The target was acylphosphatase from Limosilactobacillus.

Target sequence: MVNVQLTITGHVQGVGFRWGTLKLAQELGITGFVRNQADGTVYVEAQGSDKVVAAFIRRLAAGPTPYAIVDRIRQTAAPLADYDDRFTVRP

Starting nanobody (VHH) sequence, numbered sequentially along the chain: QVQLVESGGALVQPGGSLRLSCAASGFTGSIWSMRWYRQAPGKEREWVAYIVAAIDYTSYEDSVKGRFTISRDDARNTVYLQMNSLKPEDTAVYYCAKNTLVDEYSTGRSWGQGTQVTVSS

Modelled complex:
Amino acid sequence: MVNVQLTITGHVQGVGFRWGTLKLAQELGITGFVRNQADGTVYVEAQGSDKVVAAFIRRLAAGPTPYAIVDRIRQTAAPLADYDDRFTVRP
Amino acid sequence: QVQLVESGGALVQPGGSLRLSCAASGFTGSIWSMRWYRQAPGKEREWVAYIVAAIDYTSYEDSVKGRFTISRDDARNTVYLQMNSLKPEDTAVYYCAKNTLVDEYSTGRSWGQGTQVTVSS
Repeated sequence: MVNVQLTITGHVQGVGFRWGTLKLAQELGITGFVRNQADGTVYVEAQGSDKVVAAFIRRLAAGPTPYAIVDRIRQTAAPLADYDDRFTVRP
Repeated sequence: QVQLVESGGALVQPGGSLRLSCAASGFTGSIWSMRWYRQAPGKEREWVAYIVAAIDYTSYEDSVKGRFTISRDDARNTVYLQMNSLKPEDTAVYYCAKNTLVDEYSTGRSWGQGTQVTVSS
């Protein structure tokens, strides 16, 4: 079990990125959340098995929606957290 | 809405085998993550097995490794738990679970109603 914080740079707001991320989290069984940030990036916390989290990151980098363009993902390890077995889109 | 229906629970002797099924409906797409859990009377529900179909990933709780195998049939939207070398300690209600969309902004865990497995002489 790992938890990672992701800061995603690119053309990632206004393109359904957060909802594409939610659907991917559902399919993989990832818990955590996604939000837009004021600087135009998308922030994600993702928790799950290390191989599944790695696959989640690869799928995000490829763009979870047709119009998203991901330039960079900055990844930081985080302590395990309690997400109540959920993944959420936050304001 | 997503529905999960477990079946195949039975009374078996120690050392016996059993295959559980979890039929899923009410969702779109062919990519799956599914979990099996079990709950013995008076105990907390515990994780047993996990499959992520999109990446051909499976994992198991240590006490069932080598005895239990999780698999899927995408054409039937069904996940299986093959249980071999059953022990009295495996006696429990077995549940399947799937993370589903509970609204536009979040997932939650959906559970089946469970199937009883009893391992006894």

None of these binders was made or assayed, and all structures and effects on binding are computed predictions.

The first mutant combined S33H in CDR1 with V52L in CDR2. Binder Ser33 had hydrogen-bonded to the backbone of target Glu27, and binder Val52 had rested against target Leu28. The calculation strongly disfavored the pair. No reliable complex emerged, possibly because the larger side chains could not fit so close to the target helix.

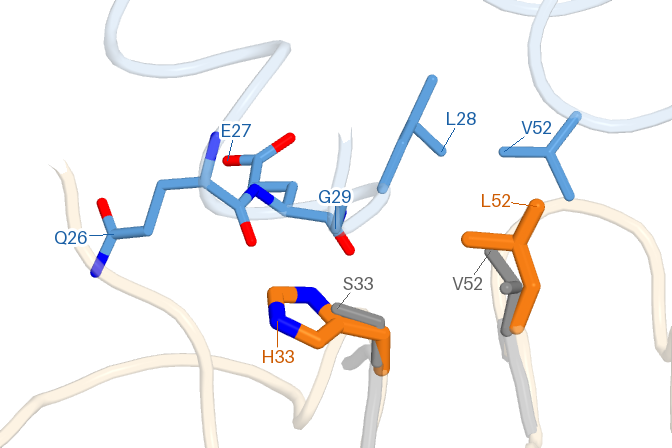
S33H and V52L overlaid on the baseline pose near target Glu27 and Leu28, with old side chains in gray, new ones in orange and target residues in blue. Only one of the repeated predictions is pictured each time, with dashes for its possible hydrogen bonds; the text goes by what most predictions agree on, which may be fewer bonds.

E104D and Y105V altered CDR3, where the Glu104 backbone had hydrogen-bonded to target Trp19, and Tyr105 had lain against target Trp19 and Val89 while pairing with the latter's backbone. This mutant was predicted to diminish binding sharply. It could not be placed with confidence, and loss of the broad aromatic surface was one plausible cause.

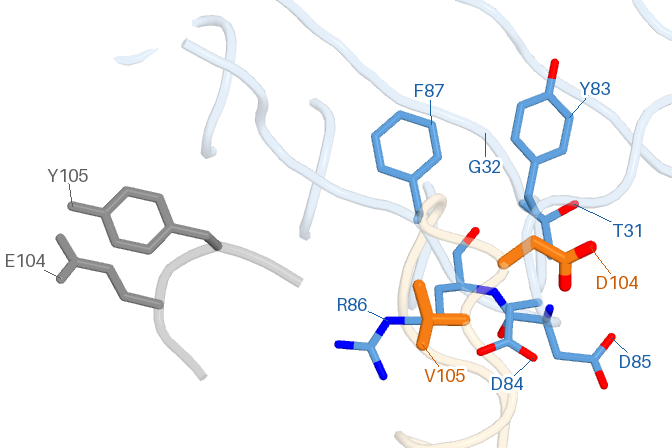
E104D and Y105V overlaid on the baseline pose, with target Asp85, Arg86 and Phe87.

S33D and S106G replaced two binder serines, the first bonded to the target Glu27 backbone and the second bonded to target Arg86 while touching target Thr88. Together they were expected to hurt badly. The binding mode was unresolved. Aspartate may have been repelled by target Glu27, and glycine may have loosened CDR3.

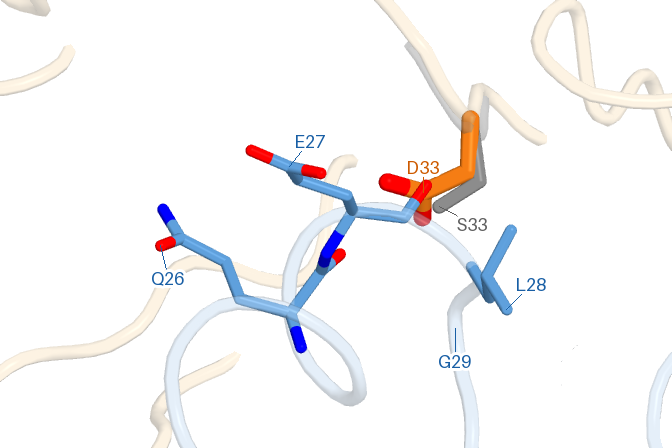
S33D superimposed on the baseline pose beside target Gln26 through Gly29.

The next mutant carried Y50A and Y105R. Binder Tyr50 had hydrogen-bonded to the target Leu28 backbone, and binder Tyr105 had covered target Trp19 and Val89. It underperformed in silico. Ala50 made no consistent contact, while Arg105 held target Val89 but no longer met Trp19. Hydrogen bonds from binder Ser33 and Glu104 also disappeared, suggesting that removing the two rings disturbed the wider interface.

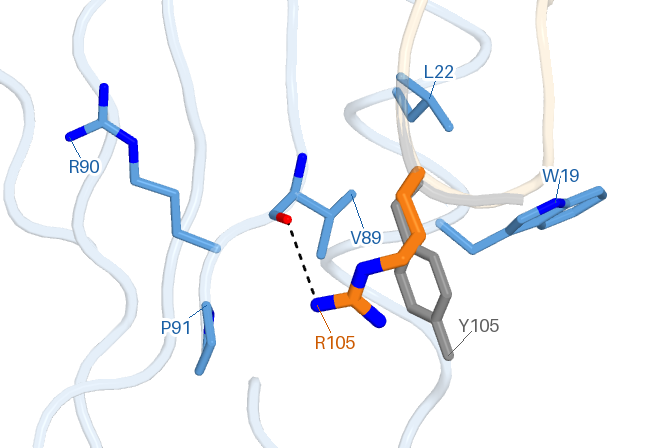
Y105R with target Trp19, Leu22 and Val89.

V102P and R109E both fell in CDR3, where Val102 had only grazed target Arg86 and Arg109 had formed a salt bridge with target Asp85. Predicted binding was greatly diminished, and no dependable pose was found. The charge reversal probably set one carboxylate against another, although proline could also have distorted the loop.

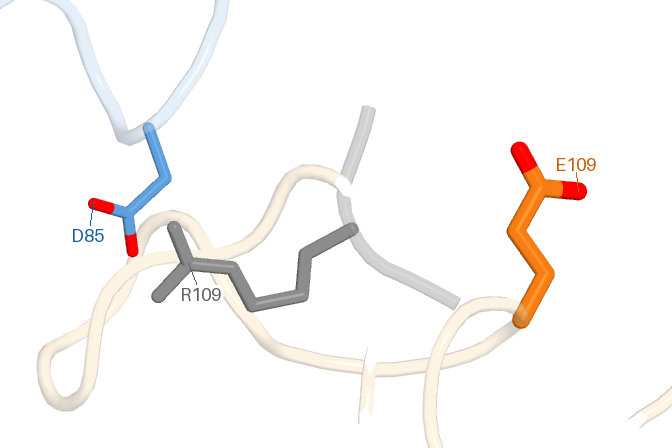
R109E overlaid on the baseline pose next to target Asp85.

S33Y was paired with L101N, changing the serine bonded to the target Glu27 backbone and a CDR3 leucine that had leaned on target Leu22 and Gln26. The mutant underperformed severely in silico, with no convincing placement on the target. Tyrosine may have been too bulky, and polar asparagine was probably a poor partner for target Leu22.

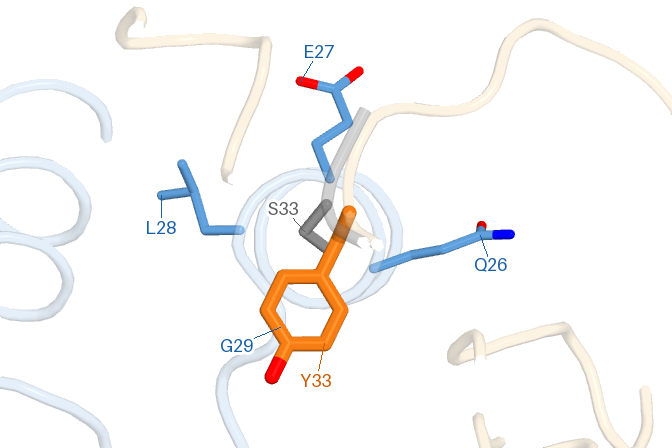
S33Y with target Gln26, Glu27, Leu28 and Gly29.

W32D and A54L changed two lightly engaged binder residues: Trp32 had brushed target Glu27, and Ala54 had scarcely reached target Leu28 and Arg59. The pair was predicted to boost binding greatly, and this mutant replaced the starting design as the baseline. Asp32 hydrogen-bonded to target Gln26 and lay against Glu27, while Leu54 packed against target Leu28 and Arg59. Leucine plausibly filled space that alanine had left empty, but the two contributions were not separated.

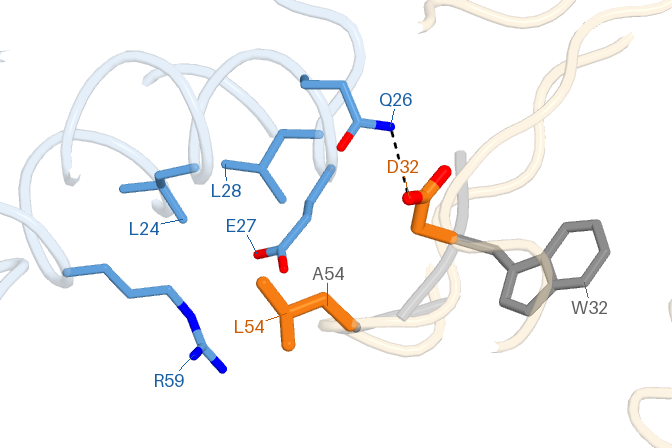
W32D and A54L with target Gln26, Glu27, Leu28 and Arg59.

L54K and Y105F followed, replacing the leucine beside target Leu28 and Arg59 and the tyrosine on target Trp19 and Val89. They were disfavored by the calculation. Phe105 reproduced the tyrosine's contacts, whereas Lys54 gave up the leucine's packing for a salt bridge with target Glu27 and sat close to target Arg59. Lost nonpolar contact and repulsion between positive charges probably outweighed the new bridge.

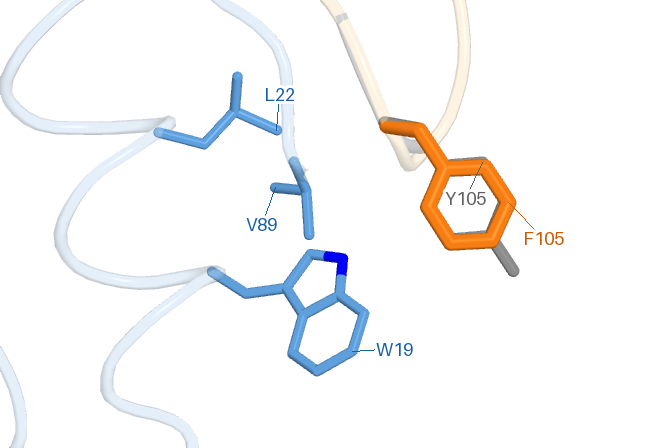
Y105F with target Trp19, Leu22 and Val89.

D32M and S33R changed adjacent CDR1 residues, of which Asp32 had engaged target Gln26 and Glu27, and Ser33 the target Glu27 backbone. The combination was expected to hurt severely. It gave no trustworthy complex, consistent with crowding at binder position 33, although losing the aspartate's hydrogen bond may have contributed.

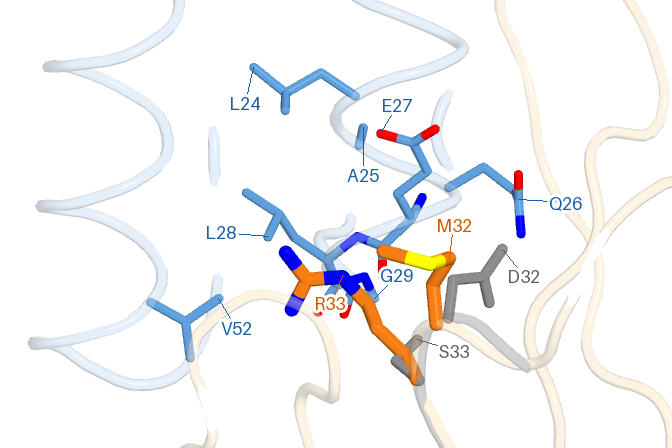
D32M and S33R superimposed on the baseline pose near target Gln26, Glu27 and Leu28.

D32G and A33's precursor change, S33A, altered the same two binder residues, with their hydrogen bonds to target Gln26 and Glu27. This mutant outperformed the baseline in silico and was carried forward. Gly32 made little contact, but Ala33 formed a backbone-to-backbone hydrogen bond with target Glu27 and touched Leu28. Binder Ile55 also reached target Leu28, and binder Asn99 bonded to the target Gln26 backbone. The smaller residues may have let CDR1 settle closer to the helix.

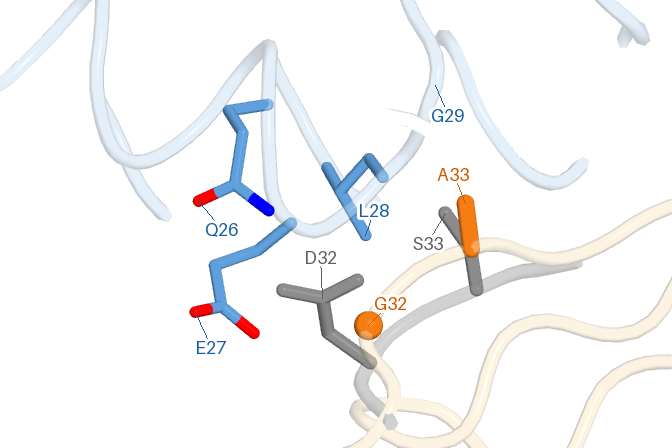
D32G and S33A with target Gln26 through Gly29.

Y105F was next combined with T107S. In this baseline, binder Tyr105 had packed and paired backbones with target Val89, while binder Thr107 had touched target Gln26 and hydrogen-bonded to target Arg86 and Phe87. Predicted binding was essentially unchanged, and neither change was kept. Phe105 added contact with target Trp19, and Ser107 retained the bonds to target Phe87. The bond to target Arg86 and that from binder Asn99 were lost, so small gains and losses may have canceled.

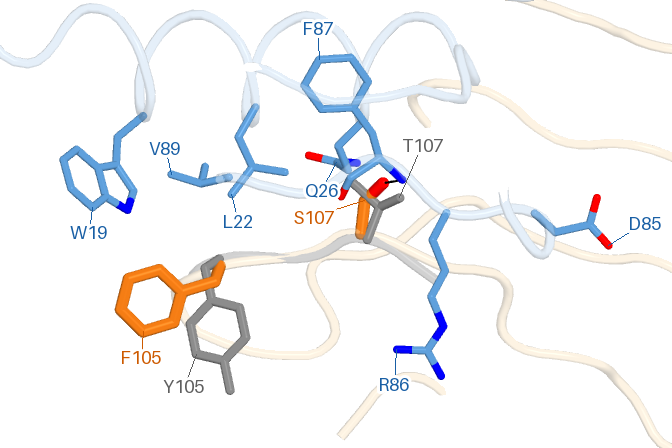
Y105F and T107S with target Trp19, Gln26, Arg86, Phe87 and Val89.

Y105W and R109Y replaced the tyrosine on target Val89 and the arginine salt-bridged to target Asp85. The calculation favored this mutant, which became the baseline. Trp105 spanned target Trp19 and Val89 with the backbone pairing intact, and Tyr109 lay against target Asp85. Added aromatic contact apparently more than made up for the lost salt bridge and for the recently gained contacts of binder Ile55 and Asn99, which also lapsed.

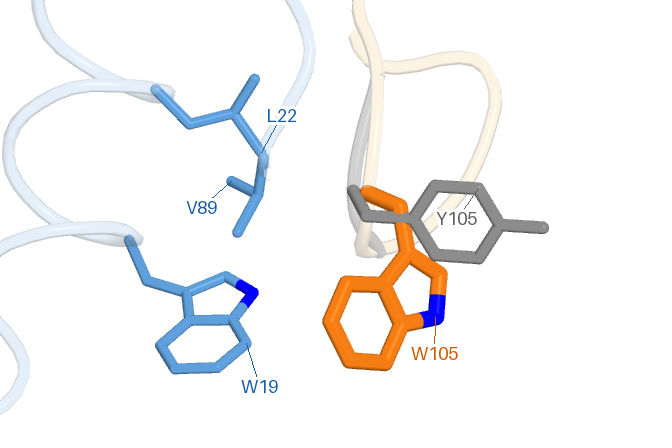
Y105W with target Trp19, Leu22 and Val89.

Y50M was tried with the reversion Y109R. Binder Tyr50 had bonded to the target Leu28 backbone and touched target Val52, and binder Tyr109 had rested on target Asp85. These changes were expected to hurt. Arg109 restored the salt bridge, but Met50 only skimmed target Ser49 and Val52, and binder Ala33 lost its packing against target Leu28. Methionine's lack of a hydroxyl was a likely cost, as was removal of the ring at binder position 109.

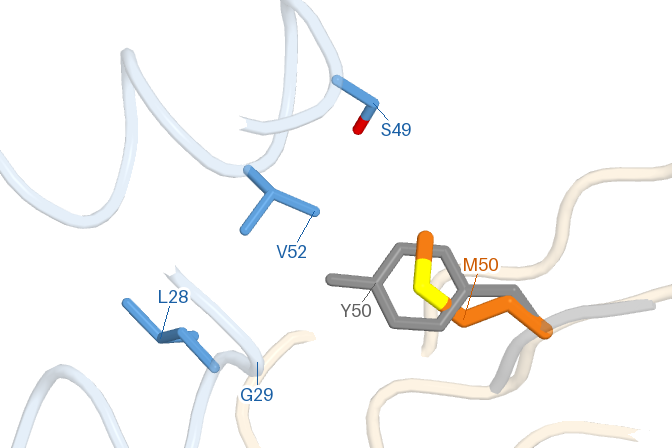
Y50M with target Leu28, Ser49 and Val52.

Y57D and S106E introduced acidic residues where binder Tyr57 had lain across target Ser49, Lys51 and Val52, and binder Ser106 had touched target Thr88. In silico, the mutant underperformed by a wide margin. Glu106 gained a salt bridge with target Arg86, but Asp57 reached only target Lys51. Binder Tyr50 switched to target Ser49, and binder Ala33 came off target Leu28. Removing the ring probably unseated the CDR2 side of the interface.

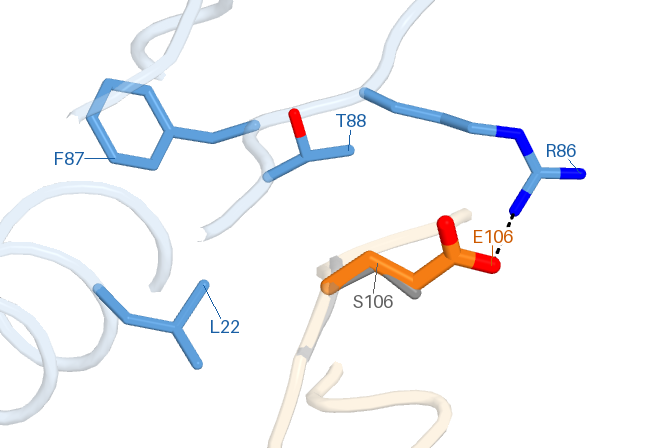
S106E with target Arg86, Phe87 and Thr88.

W105Y and Y109F exchanged the binder's aromatic residues, the first on target Trp19 and Val89 and the second on target Asp85. The calculation showed no clear preference, and the baseline was retained. Both new rings kept the same contacts. Because this mutant differed from the previous baseline only by having Phe109 in place of Arg109, the earlier gain probably owed more to a ring at binder position 109 than to Trp105.

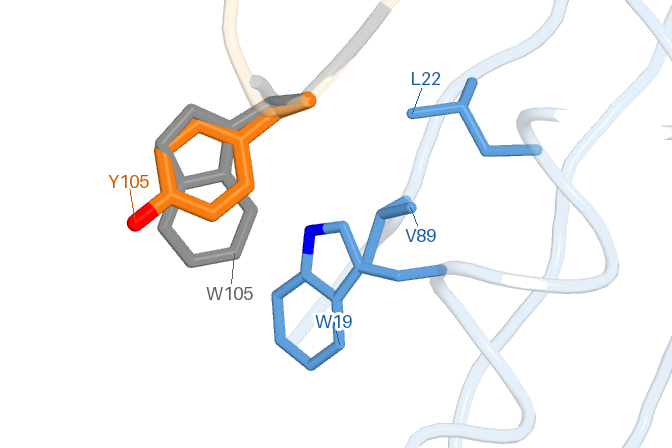
W105Y with target Trp19, Leu22 and Val89.

L101I and Y109K changed the leucine on target Leu22 and Gln26 and the tyrosine on target Asp85. They were predicted to diminish binding. Ile101 kept the leucine's partners and added target Trp19, and Lys109 formed a salt bridge with target Asp85, but binder Glu104 lost its backbone bond to target Trp19. A positive charge again seemed a poor substitute for the ring, though the branching of isoleucine may also have shifted the loop.

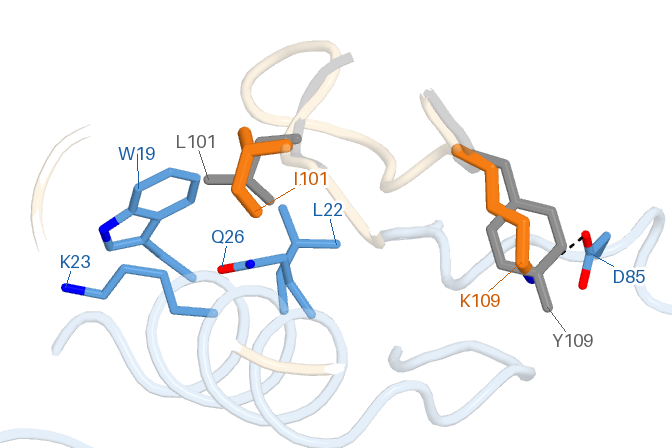
L101I and Y109K with target Trp19, Leu22, Gln26 and Asp85.

A33N and W105F replaced the alanine fitted against target Glu27 and Leu28 and the tryptophan on target Trp19 and Val89. The pair was heavily disfavored by the calculation. Asn33 touched target Leu28 and Gly29 but lacked the backbone bond to Glu27, and Phe105 held only target Val89. Binder Ser30, Arg35 and Tyr50 lost their hydrogen bonds to target Glu27, Gly29 and Leu28, respectively. Since Phe105 had been tolerated before, crowding by Asn33 was the likelier cause.

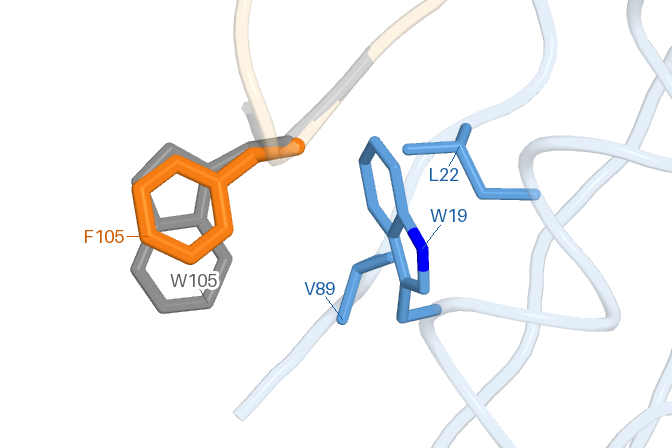
W105F with target Trp19, Leu22 and Val89.

V52I accompanied T107S in another mutant. Binder Val52 had packed against target Leu28, and binder Thr107 had engaged target Gln26, Arg86 and Phe87. Binding was predicted to diminish steeply. Ile52 touched both Leu28 and Val52 of the target, but binder Ser30 and Ala33 lost their bonds to target Glu27, and Ser107 lacked the bond to target Arg86. T107S had appeared in a neutral mutant, so the extra methyl group of isoleucine may have pushed CDR1 away from the helix.

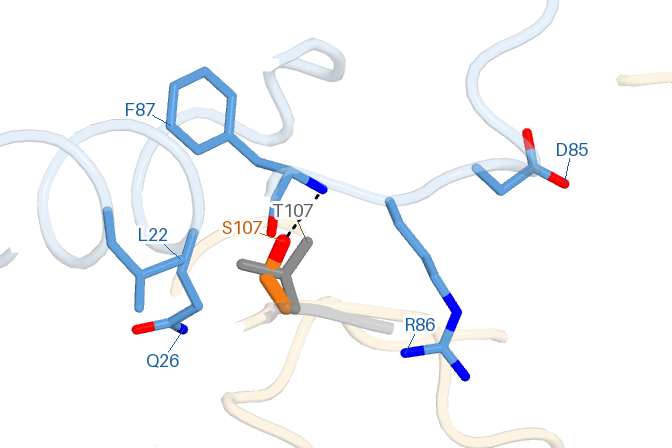
T107S with target Gln26, Arg86 and Phe87.

R35A and T107L replaced two binder side chains that had hydrogen-bonded to the target backbone, Arg35 at Gly29 and Thr107 at Phe87. This mutant greatly underperformed in silico. Ala35 had no stable partner. Leu107 packed among target Leu22, Ala25, Gln26 and Phe87 and kept its backbone pairing, but could not supply the hydroxyl's bond. Binder Ala33 and Tyr50 also lost their bonds to the target backbone, suggesting that extra nonpolar contact could not replace this polar network.

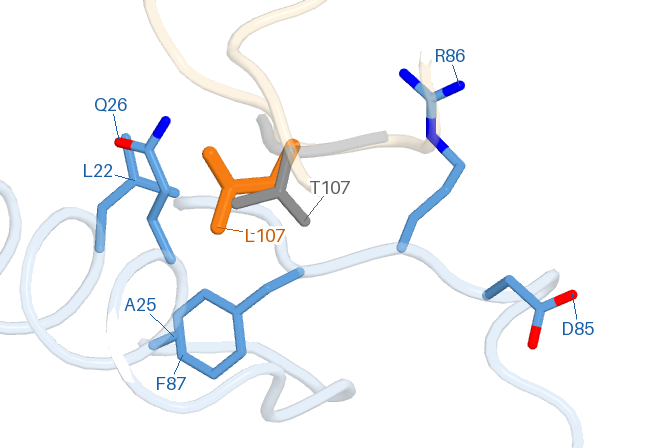
T107L with target Leu22, Ala25, Gln26 and Phe87.

The best design overall carried W32G, S33A, A54L, Y105W and R109Y relative to the start. Its interface was modelled with confidence, and it was predicted to bind far better than the starting nanobody.

Final sequence: QVQLVESGGALVQPGGSLRLSCAASGFTGSIGAMRWYRQAPGKEREWVAYIVALIDYTSYEDSVKGRFTISRDDARNTVYLQMNSLKPEDTAVYYCAKNTLVDEWSTGYSWGQGTQVTVSS

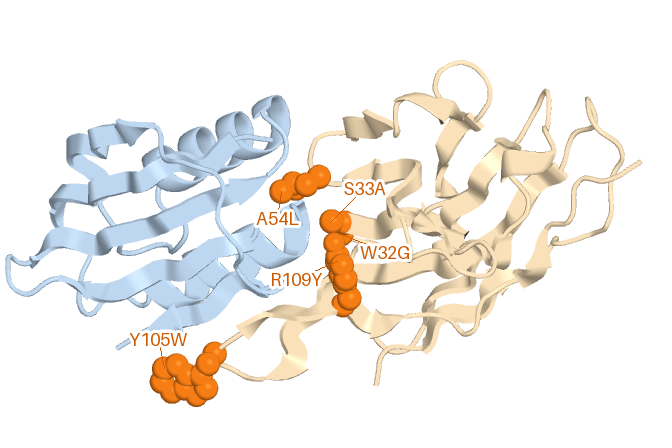
The whole final complex, with the target in pale blue, the binder in pale orange and side chains that differ from the start as orange spheres.

Taken together, the predictions favored a binder that gripped two parts of the target, although the paired changes left most single-position preferences as inferences. The first part was the end of the target helix and adjoining loop, from Gln26 to Gly29. Binder Ser30, Ala33, Arg35, Tyr50 and Asn99 hydrogen-bonded there, several of them to exposed backbone. This close fit favored small residues in CDR1, with glycine at 32 and alanine at 33, and every mutant with a residue larger than serine at 33 fared far worse. In CDR2, the favored set was valine at 52, leucine at 54, isoleucine at 55 and tyrosines at 50 and 57, covering the surface around target Leu28 and Val52.

The second part was the target strand from Arg86 to Val89, with nearby Trp19, Leu22 and Asp85. Here the predictions favored backbone pairing through binder positions 105 and 107, an aromatic residue at 105, a small hydroxyl-bearing residue at 107, leucine at 101, and tyrosine or phenylalanine at 109. They disfavored mutants that added bulk at binder positions 33 or 52, removed the side chains of binder Arg35, Tyr50 or Tyr57, or traded close packing for a salt bridge.